# Designing a minibinder against a HEAT repeat protein

The target is a HEAT repeat domain-containing protein from Armatimonadota.

Target sequence: MKGTITGTGQQIVRNPTAASLMADIRSGDRALRHRAIVQSTLIGTPLIADLGRALGGDPAIVRAAQEALRRVVHHAARPLAASERRTACRELLKLTDPALPRAARVEALSLLGCVGNADVVPGLAGLLKDPDVAEEARMALARLPGSAARRALAATRTGFANEPAGRYPAASSRS

Starting minibinder: MSRRLSLREKRELLAAKGREMRARGERPTPAAVVEAVGSEQVRRAWARGDLIPDDDWYRSDRAA

Here is the predicted structure of the unmutated complex.
């Protein structure tokens, strides 16, 4: 780790910590928020929980946290980073908790659709019955590869249009 | 030998491909857009972590 003073005498540039990055994300200083976004992948998946929890507040902070979160998650999904990707997915599933702001749940579901695999299907399928985020969970499952996601979506469709009359309310078919 | 692409040019290729795929009604993931571009320079930059997806190449959904 090292800090460097630039020729202008400006701030000492140091390797960030999770705490310093989150403080910069939450600051009133646009330049500090931008620097934290750019540096977020130096810390990576340990930031996901805090970035997700920051999505419920001040719009400037939300925008910065969302951008940092997207950078961290997509970086974790690069080739040859399977363990990092697995950690990111685990943390994203925690952000779907009903106690969290809807914005955090929705962003986590969007990202899970981009980087998830069969391991996240049970968690997403459980959200299909949550009216707050059911559509977002469906969209995430629709993007995932593999038969488990398809089966989970098919089970939801049979729960409305294909059920016997009188047991379930009729609903629009999917498509 | 292939012409060396700047990081900006790589991002522009990904953005253009992503828009093309979405115009066809697809909802590609970032990895799918990288594969569709078909450039080894882009693929290597992606693997190194030099490229971060943005709204132009992968996301089609509105914010909540």

All structures and binding effects here are model predictions, so experiments might show something different.

1. Is binding better with arginine in place of the binder's Glu26, or not? Result: Yes, it is predicted to be far better, and this becomes the best design so far. Neither side chain keeps a lasting contact with the target from this loop, but the binder repositions. Its Trp46 gains a hydrogen bond to the backbone of target His74 and rests against target Ala77, while its Tyr58 lets go of target Cys114 and Arg143. The benefit appears to be indirect.

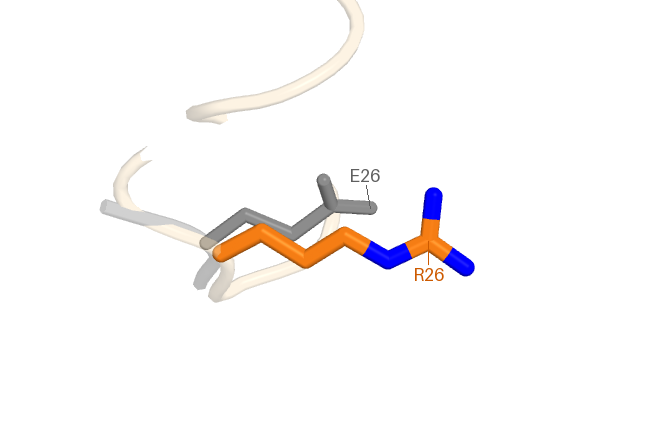
Arginine (orange) in place of binder Glu26 (gray), with no target residue (blue in close-ups) near enough to draw. These views use one predicted model apiece and draw its polar contacts as dashes; only those that persist from model to model count as bonds in the text.

2. How would binding shift if the binder took on glutamine in place of Arg27, leucine in place of Thr29 and asparagine in place of Ile52? Result: It would be expected to weaken greatly. The original loop residues lie against the target's Arg143, Cys114 and Arg71/His74/His75 patch, respectively, whereas the candidate cannot be placed reliably. Losing the hydrophobic isoleucine may matter, but the three effects cannot be separated.

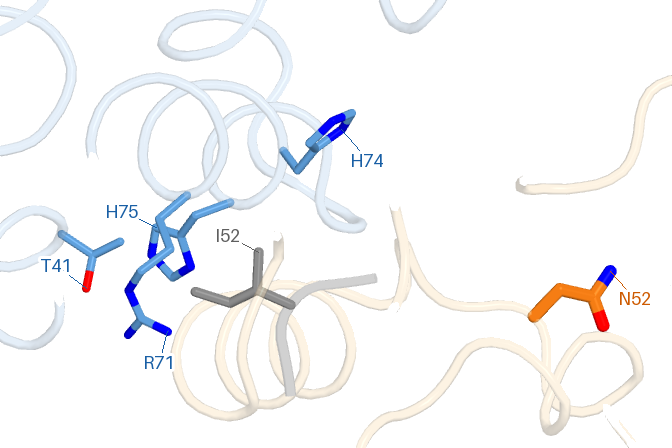
Asparagine in place of binder Ile52, overlaid on the earlier pose beside target Thr41, Arg71, His74 and His75.

3. Which direction does affinity move with arginine in place of the binder's Thr29 and glutamate in place of Arg48? Result: Upward, in the prediction, and both mutations are kept. Thr29 only leans on target Cys114. Arg29 hydrogen-bonds to the target backbone at Gly113, Cys114, Gly116 and Arg143, and also nestles against Val115 and Pro145 there. Two target helices end here, and their exposed carbonyl oxygens probably suit arginine's positive, hydrogen-donating tip. Binder position 48 makes no lasting contact either way, so Arg29 is the likelier cause, though it is not tested alone.

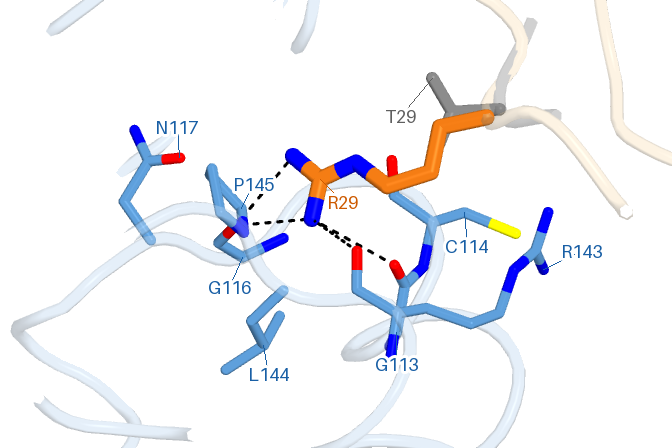
Arginine in place of binder Thr29, with target Gly113, Cys114, Gly116, Arg143 and Pro145.

4. Does giving the binder isoleucine in place of Arg27, lysine in place of Arg29 and alanine in place of Asp55 weaken binding? Result: Yes, predicted binding is weaker. Of Arg29's hydrogen bonds to the target backbone, lysine keeps only the one to Arg143. Ala55 gives up a salt bridge to that same target residue, and Ile27 keeps a backbone hydrogen bond to it but no longer packs against it. The binder also moves, and any of these losses could contribute.

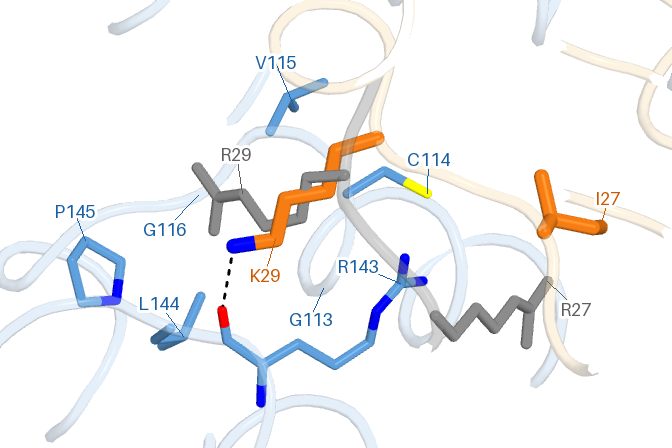
Lysine in place of binder Arg29 and isoleucine in place of Arg27, with target Gly113 to Gly116 and Arg143 to Pro145.

5. Do proline in place of the binder's Ala32 and lysine in place of Asp54 do anything to binding at all? Result: Yes, they sharply weaken predicted binding. Beforehand, Asp54 rests on target His74 and Ala32 has no stable contact; afterward, no dependable bound arrangement emerges. Proline may disturb the binder's second helix, and lysine may be repelled by this arginine-rich face of the target.

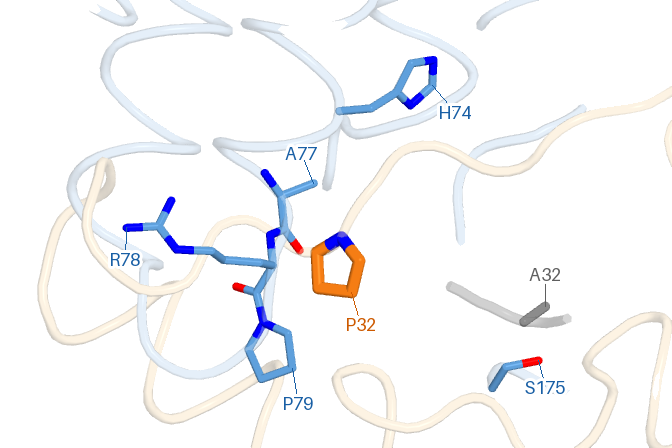
Proline in place of binder Ala32, overlaid on the earlier pose with target His74, Ala77, Arg78 and Pro79.

6. Is binding better with lysine in place of the binder's Arg27, or not? Result: No, it is predicted to be much worse. Arg27 lies against target Arg143, with a backbone hydrogen bond, despite their like charges. With lysine the model finds no convincing complex. The charge is unchanged, so side-chain shape or packing may be what counts.

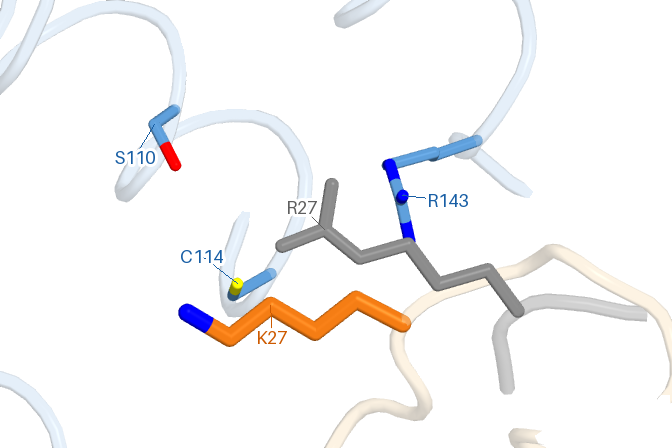
Lysine in place of binder Arg27, with target Ser110, Cys114 and Arg143.

7. How would binding shift if the binder took on glutamate in place of Arg4, leucine in place of Lys10 and leucine in place of Arg27? Result: It would be expected to strengthen, and all three join the best design so far. Leu27 still packs against target Arg143, plausibly with the advantage of no charge repulsion. The binder's Pro30 regains target Cys114, and its Trp46 recovers a hydrogen bond to target His74, both lost in candidate 3. Positions 4 and 10 make no lasting contact, but may share the credit.

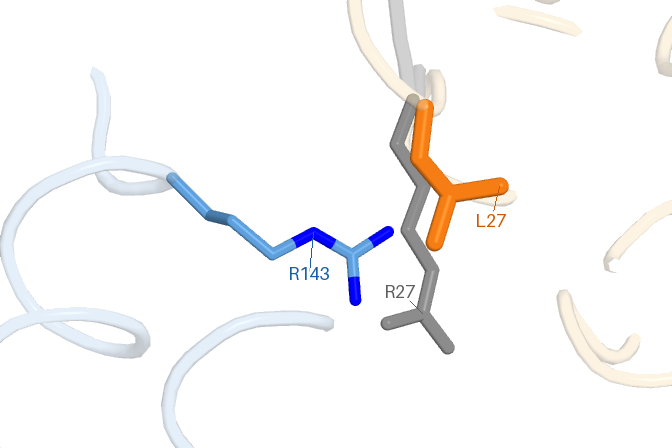
Leucine in place of binder Arg27, with target Arg143.

8. Which direction does affinity move with proline in place of the binder's Arg26, arginine in place of Ala47 and phenylalanine in place of Asp56? Result: Steeply downward, in the model. All three original residues only graze the target. Arg47, in the third helix, now reaches target Pro79, while the other two lose touch. The binder shifts, and its Trp46 loses the His74 hydrogen bond and Ala77 contact on the target, which may outweigh the new packing.

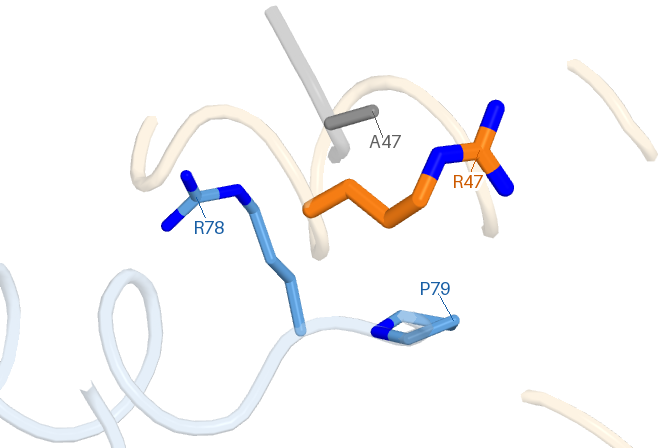
Arginine in place of binder Ala47, with target Arg78 and Pro79.

9. Do glutamine in place of the binder's Arg26 and tyrosine in place of Asp54 weaken binding? Result: Yes, the predicted loss is large. Tyr54 keeps the contact with target His74, adds one with Arg71 and hydrogen-bonds to Glu67. However, Gln26 loses arginine's faint touch on the target, and binder Arg29 loses its hydrogen bond to target Arg143. Extra contacts at one position need not improve the whole design.

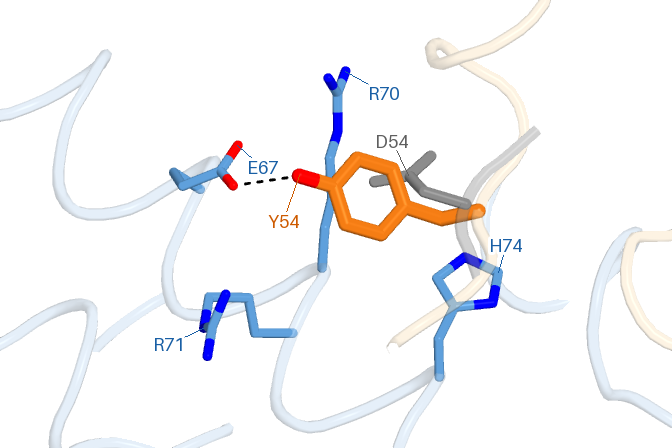
Tyrosine in place of binder Asp54, with target Glu67, Arg70, Arg71 and His74.

10. Do valine in place of the binder's Pro30 and methionine in place of Ile52 do anything to binding? Result: Yes, modelled binding is far weaker. Position 30 trades target Cys114 for His74, while position 52 leaves target His74 but keeps Arg71 and His75. The binder moves, and its Arg29 parts from target Arg143. Proline's rigidity and isoleucine's branched shape may each help seat the binder.

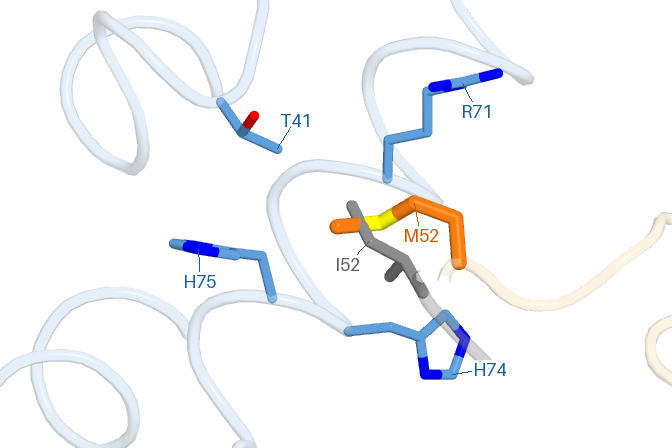
Methionine in place of binder Ile52, with target Thr41, Arg71, His74 and His75.

11. Is binding better with asparagine in place of the binder's Asp54, or not? Result: No, it is predicted to be worse. Both side chains rest on target His74, and they are similar in size. That points to the lost negative charge, which may suit the nearby target Arg70 even without a salt bridge.

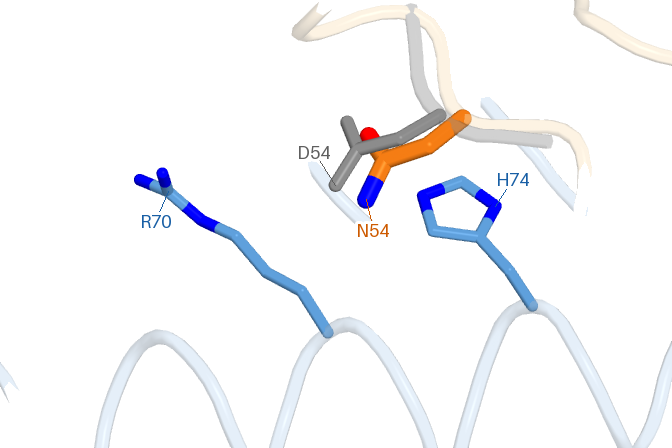
Asparagine in place of binder Asp54, with target Arg70 and His74.

12. How would binding shift if the binder took on phenylalanine in place of Trp46 and serine in place of Ala64? Result: It would be expected to fall sharply. Trp46 hydrogen-bonds to the target's His74 backbone and covers its Ala77, Arg78 and Pro79. Phenylalanine, smaller and lacking the ring NH, only leans on His74, and the binder slips. Position 64 has no lasting contact either way, so losing tryptophan is the likelier cause.

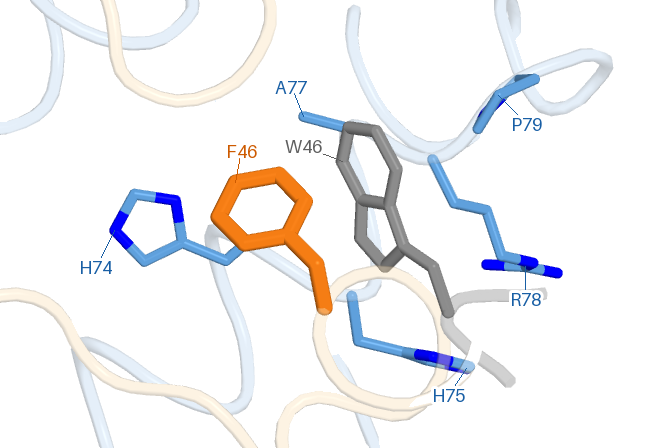
Phenylalanine in place of binder Trp46, with target His74, His75, Ala77, Arg78 and Pro79.

13. Which direction does affinity move with phenylalanine in place of the binder's Arg26 and alanine in place of Pro30? Result: Far downward, as computed. Ala30 loses proline's contact with target Cys114 and merely brushes His74. Phe26 gives up a faint contact with target Ala142 and Arg143. Alanine may loosen the start of the binder's second helix, but either mutation could be responsible.

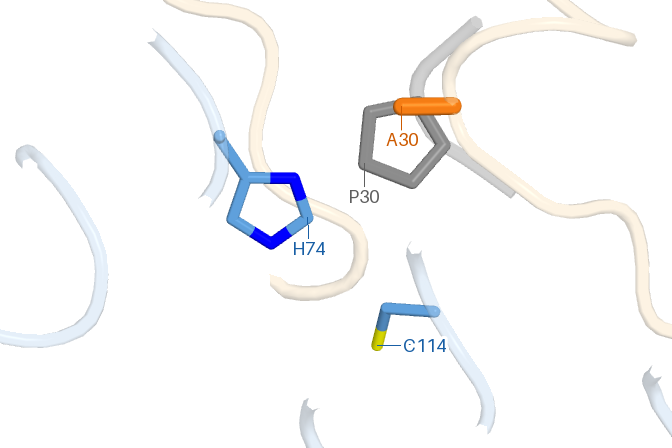
Alanine in place of binder Pro30, with target His74 and Cys114.

14. Do leucine in place of the binder's Arg29 and leucine in place of Ala47 weaken binding? Result: Yes, severely, according to the prediction. No trustworthy bound structure emerges. Leucine's side chain cannot supply Arg29's hydrogen bonds to the target backbone, which is a likely reason. Added bulk where Ala47 skims target His75 and Arg78 could also hurt.

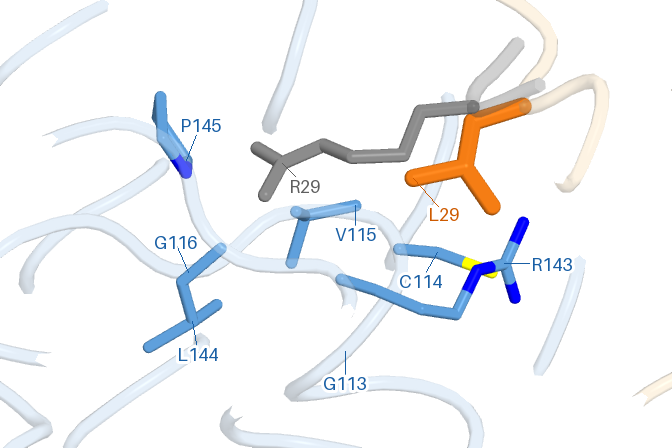
Leucine in place of binder Arg29, overlaid on the earlier pose with target Gly113 to Gly116 and Arg143 to Pro145.

15. Do arginine in place of the binder's Leu27 and phenylalanine in place of Trp46 do anything to binding? Result: Yes, they greatly weaken predicted binding. Arg27 brings a positive charge back beside target Arg143. Phe46 again loses the hydrogen bond and the packing on target Ala77 to Pro79, and the binder moves. Together with candidate 12, this suggests that an aromatic ring alone is not enough at position 46.

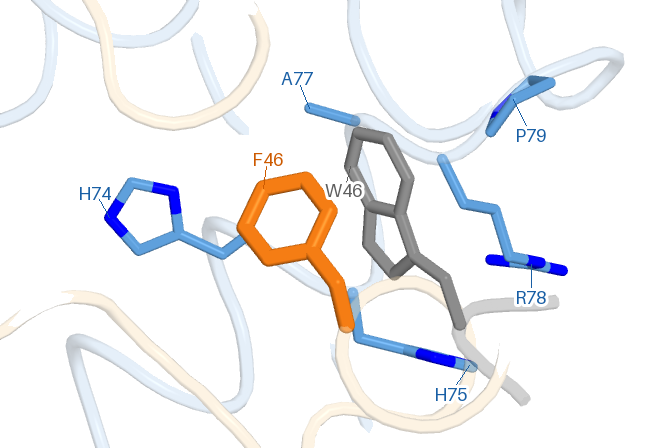
Phenylalanine in place of binder Trp46, beside target His74, His75 and Ala77 to Pro79.

16. Is binding better with tyrosine in place of the binder's Leu27 and arginine in place of Asp54, or not? Result: No, the model has it worse. Tyr27 stays against target Arg143 and adds a backbone hydrogen bond. Arg54 stays on target His74 and forms a salt bridge with Glu67, but also presses close to the target's positive Arg70. Repulsion there may offset the gains, though tyrosine's part is unresolved.

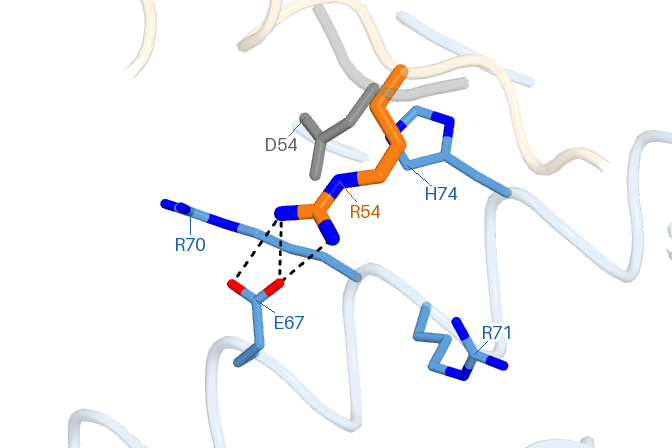
Arginine in place of binder Asp54, with target Glu67, Arg70, Arg71 and His74.

17. How would binding shift if the binder took on histidine in place of Arg26? Result: It would be expected to weaken greatly. Arg26 only brushes target Ala142 and Arg143, and histidine holds no contact. Yet the binder repositions, pulling its Ile52 off target His74 and His75. Arginine may steady the binder's bound shape, but its direct contacts do not explain so large an effect.

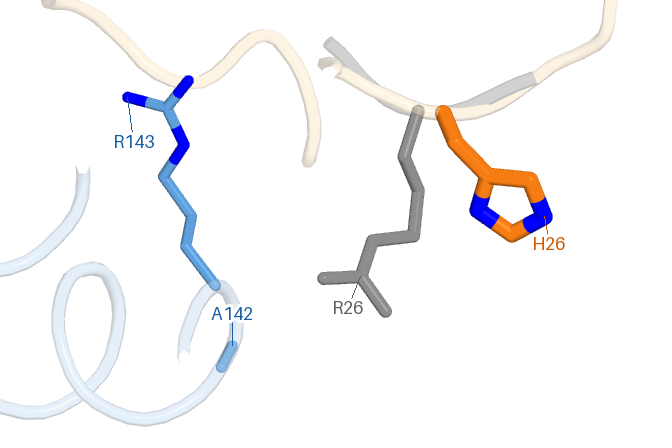
Histidine in place of binder Arg26, with target Ala142 and Arg143.

18. Which direction does affinity move with leucine in place of the binder's Asp54? Result: Downward, in the prediction. Leucine lies on target His74 just as aspartate does, while binder Pro30 moves from target Cys114 to His74. As with asparagine, keeping the contact without the negative charge seems insufficient.

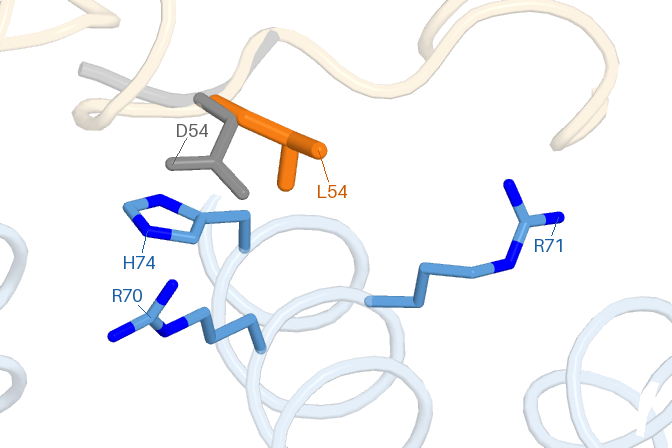
Leucine in place of binder Asp54, with target Arg70, Arg71 and His74.

The best design overall is candidate 7, which has a confidently modelled interface and is predicted to bind far better than the start. It carries Glu4, Leu10, Arg26, Leu27, Arg29 and Glu48, accumulated from candidates 1, 3 and 7.

Final sequence: MSRELSLRELRELLAAKGREMRARGRLPRPAAVVEAVGSEQVRRAWAEGDLIPDDDWYRSDRAA

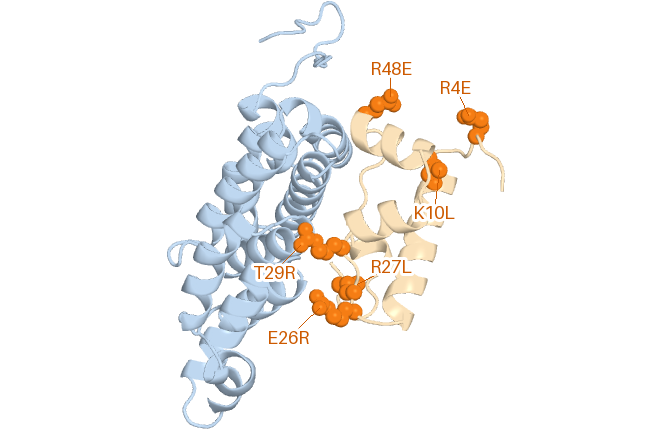
The final complex, with the target pale blue, the binder pale orange and side chains that differ from the start as orange spheres.

The predictions favor a binder with two anchors that hydrogen-bond to the target's backbone: arginine at position 29, reaching the helix ends around target Cys114 and Arg143, and tryptophan at 46, spanning target His74 to Pro79. Around these they favor nonpolar packing, with leucine at 27 on target Arg143, proline at 30 on Cys114 and isoleucine at 52 on Arg71, His74 and His75. Aspartates at binder positions 54 and 55 appear to suit the arginine-rich surface, and arginine is preferred at 26 despite making little contact.

Single mutations argue against histidine or glutamate at 26, lysine at 27 and neutral replacements at 54. Combined mutations, less decisively, argue against shrinking either anchor, replacing Pro30 or Ile52, or putting a positive charge at 54.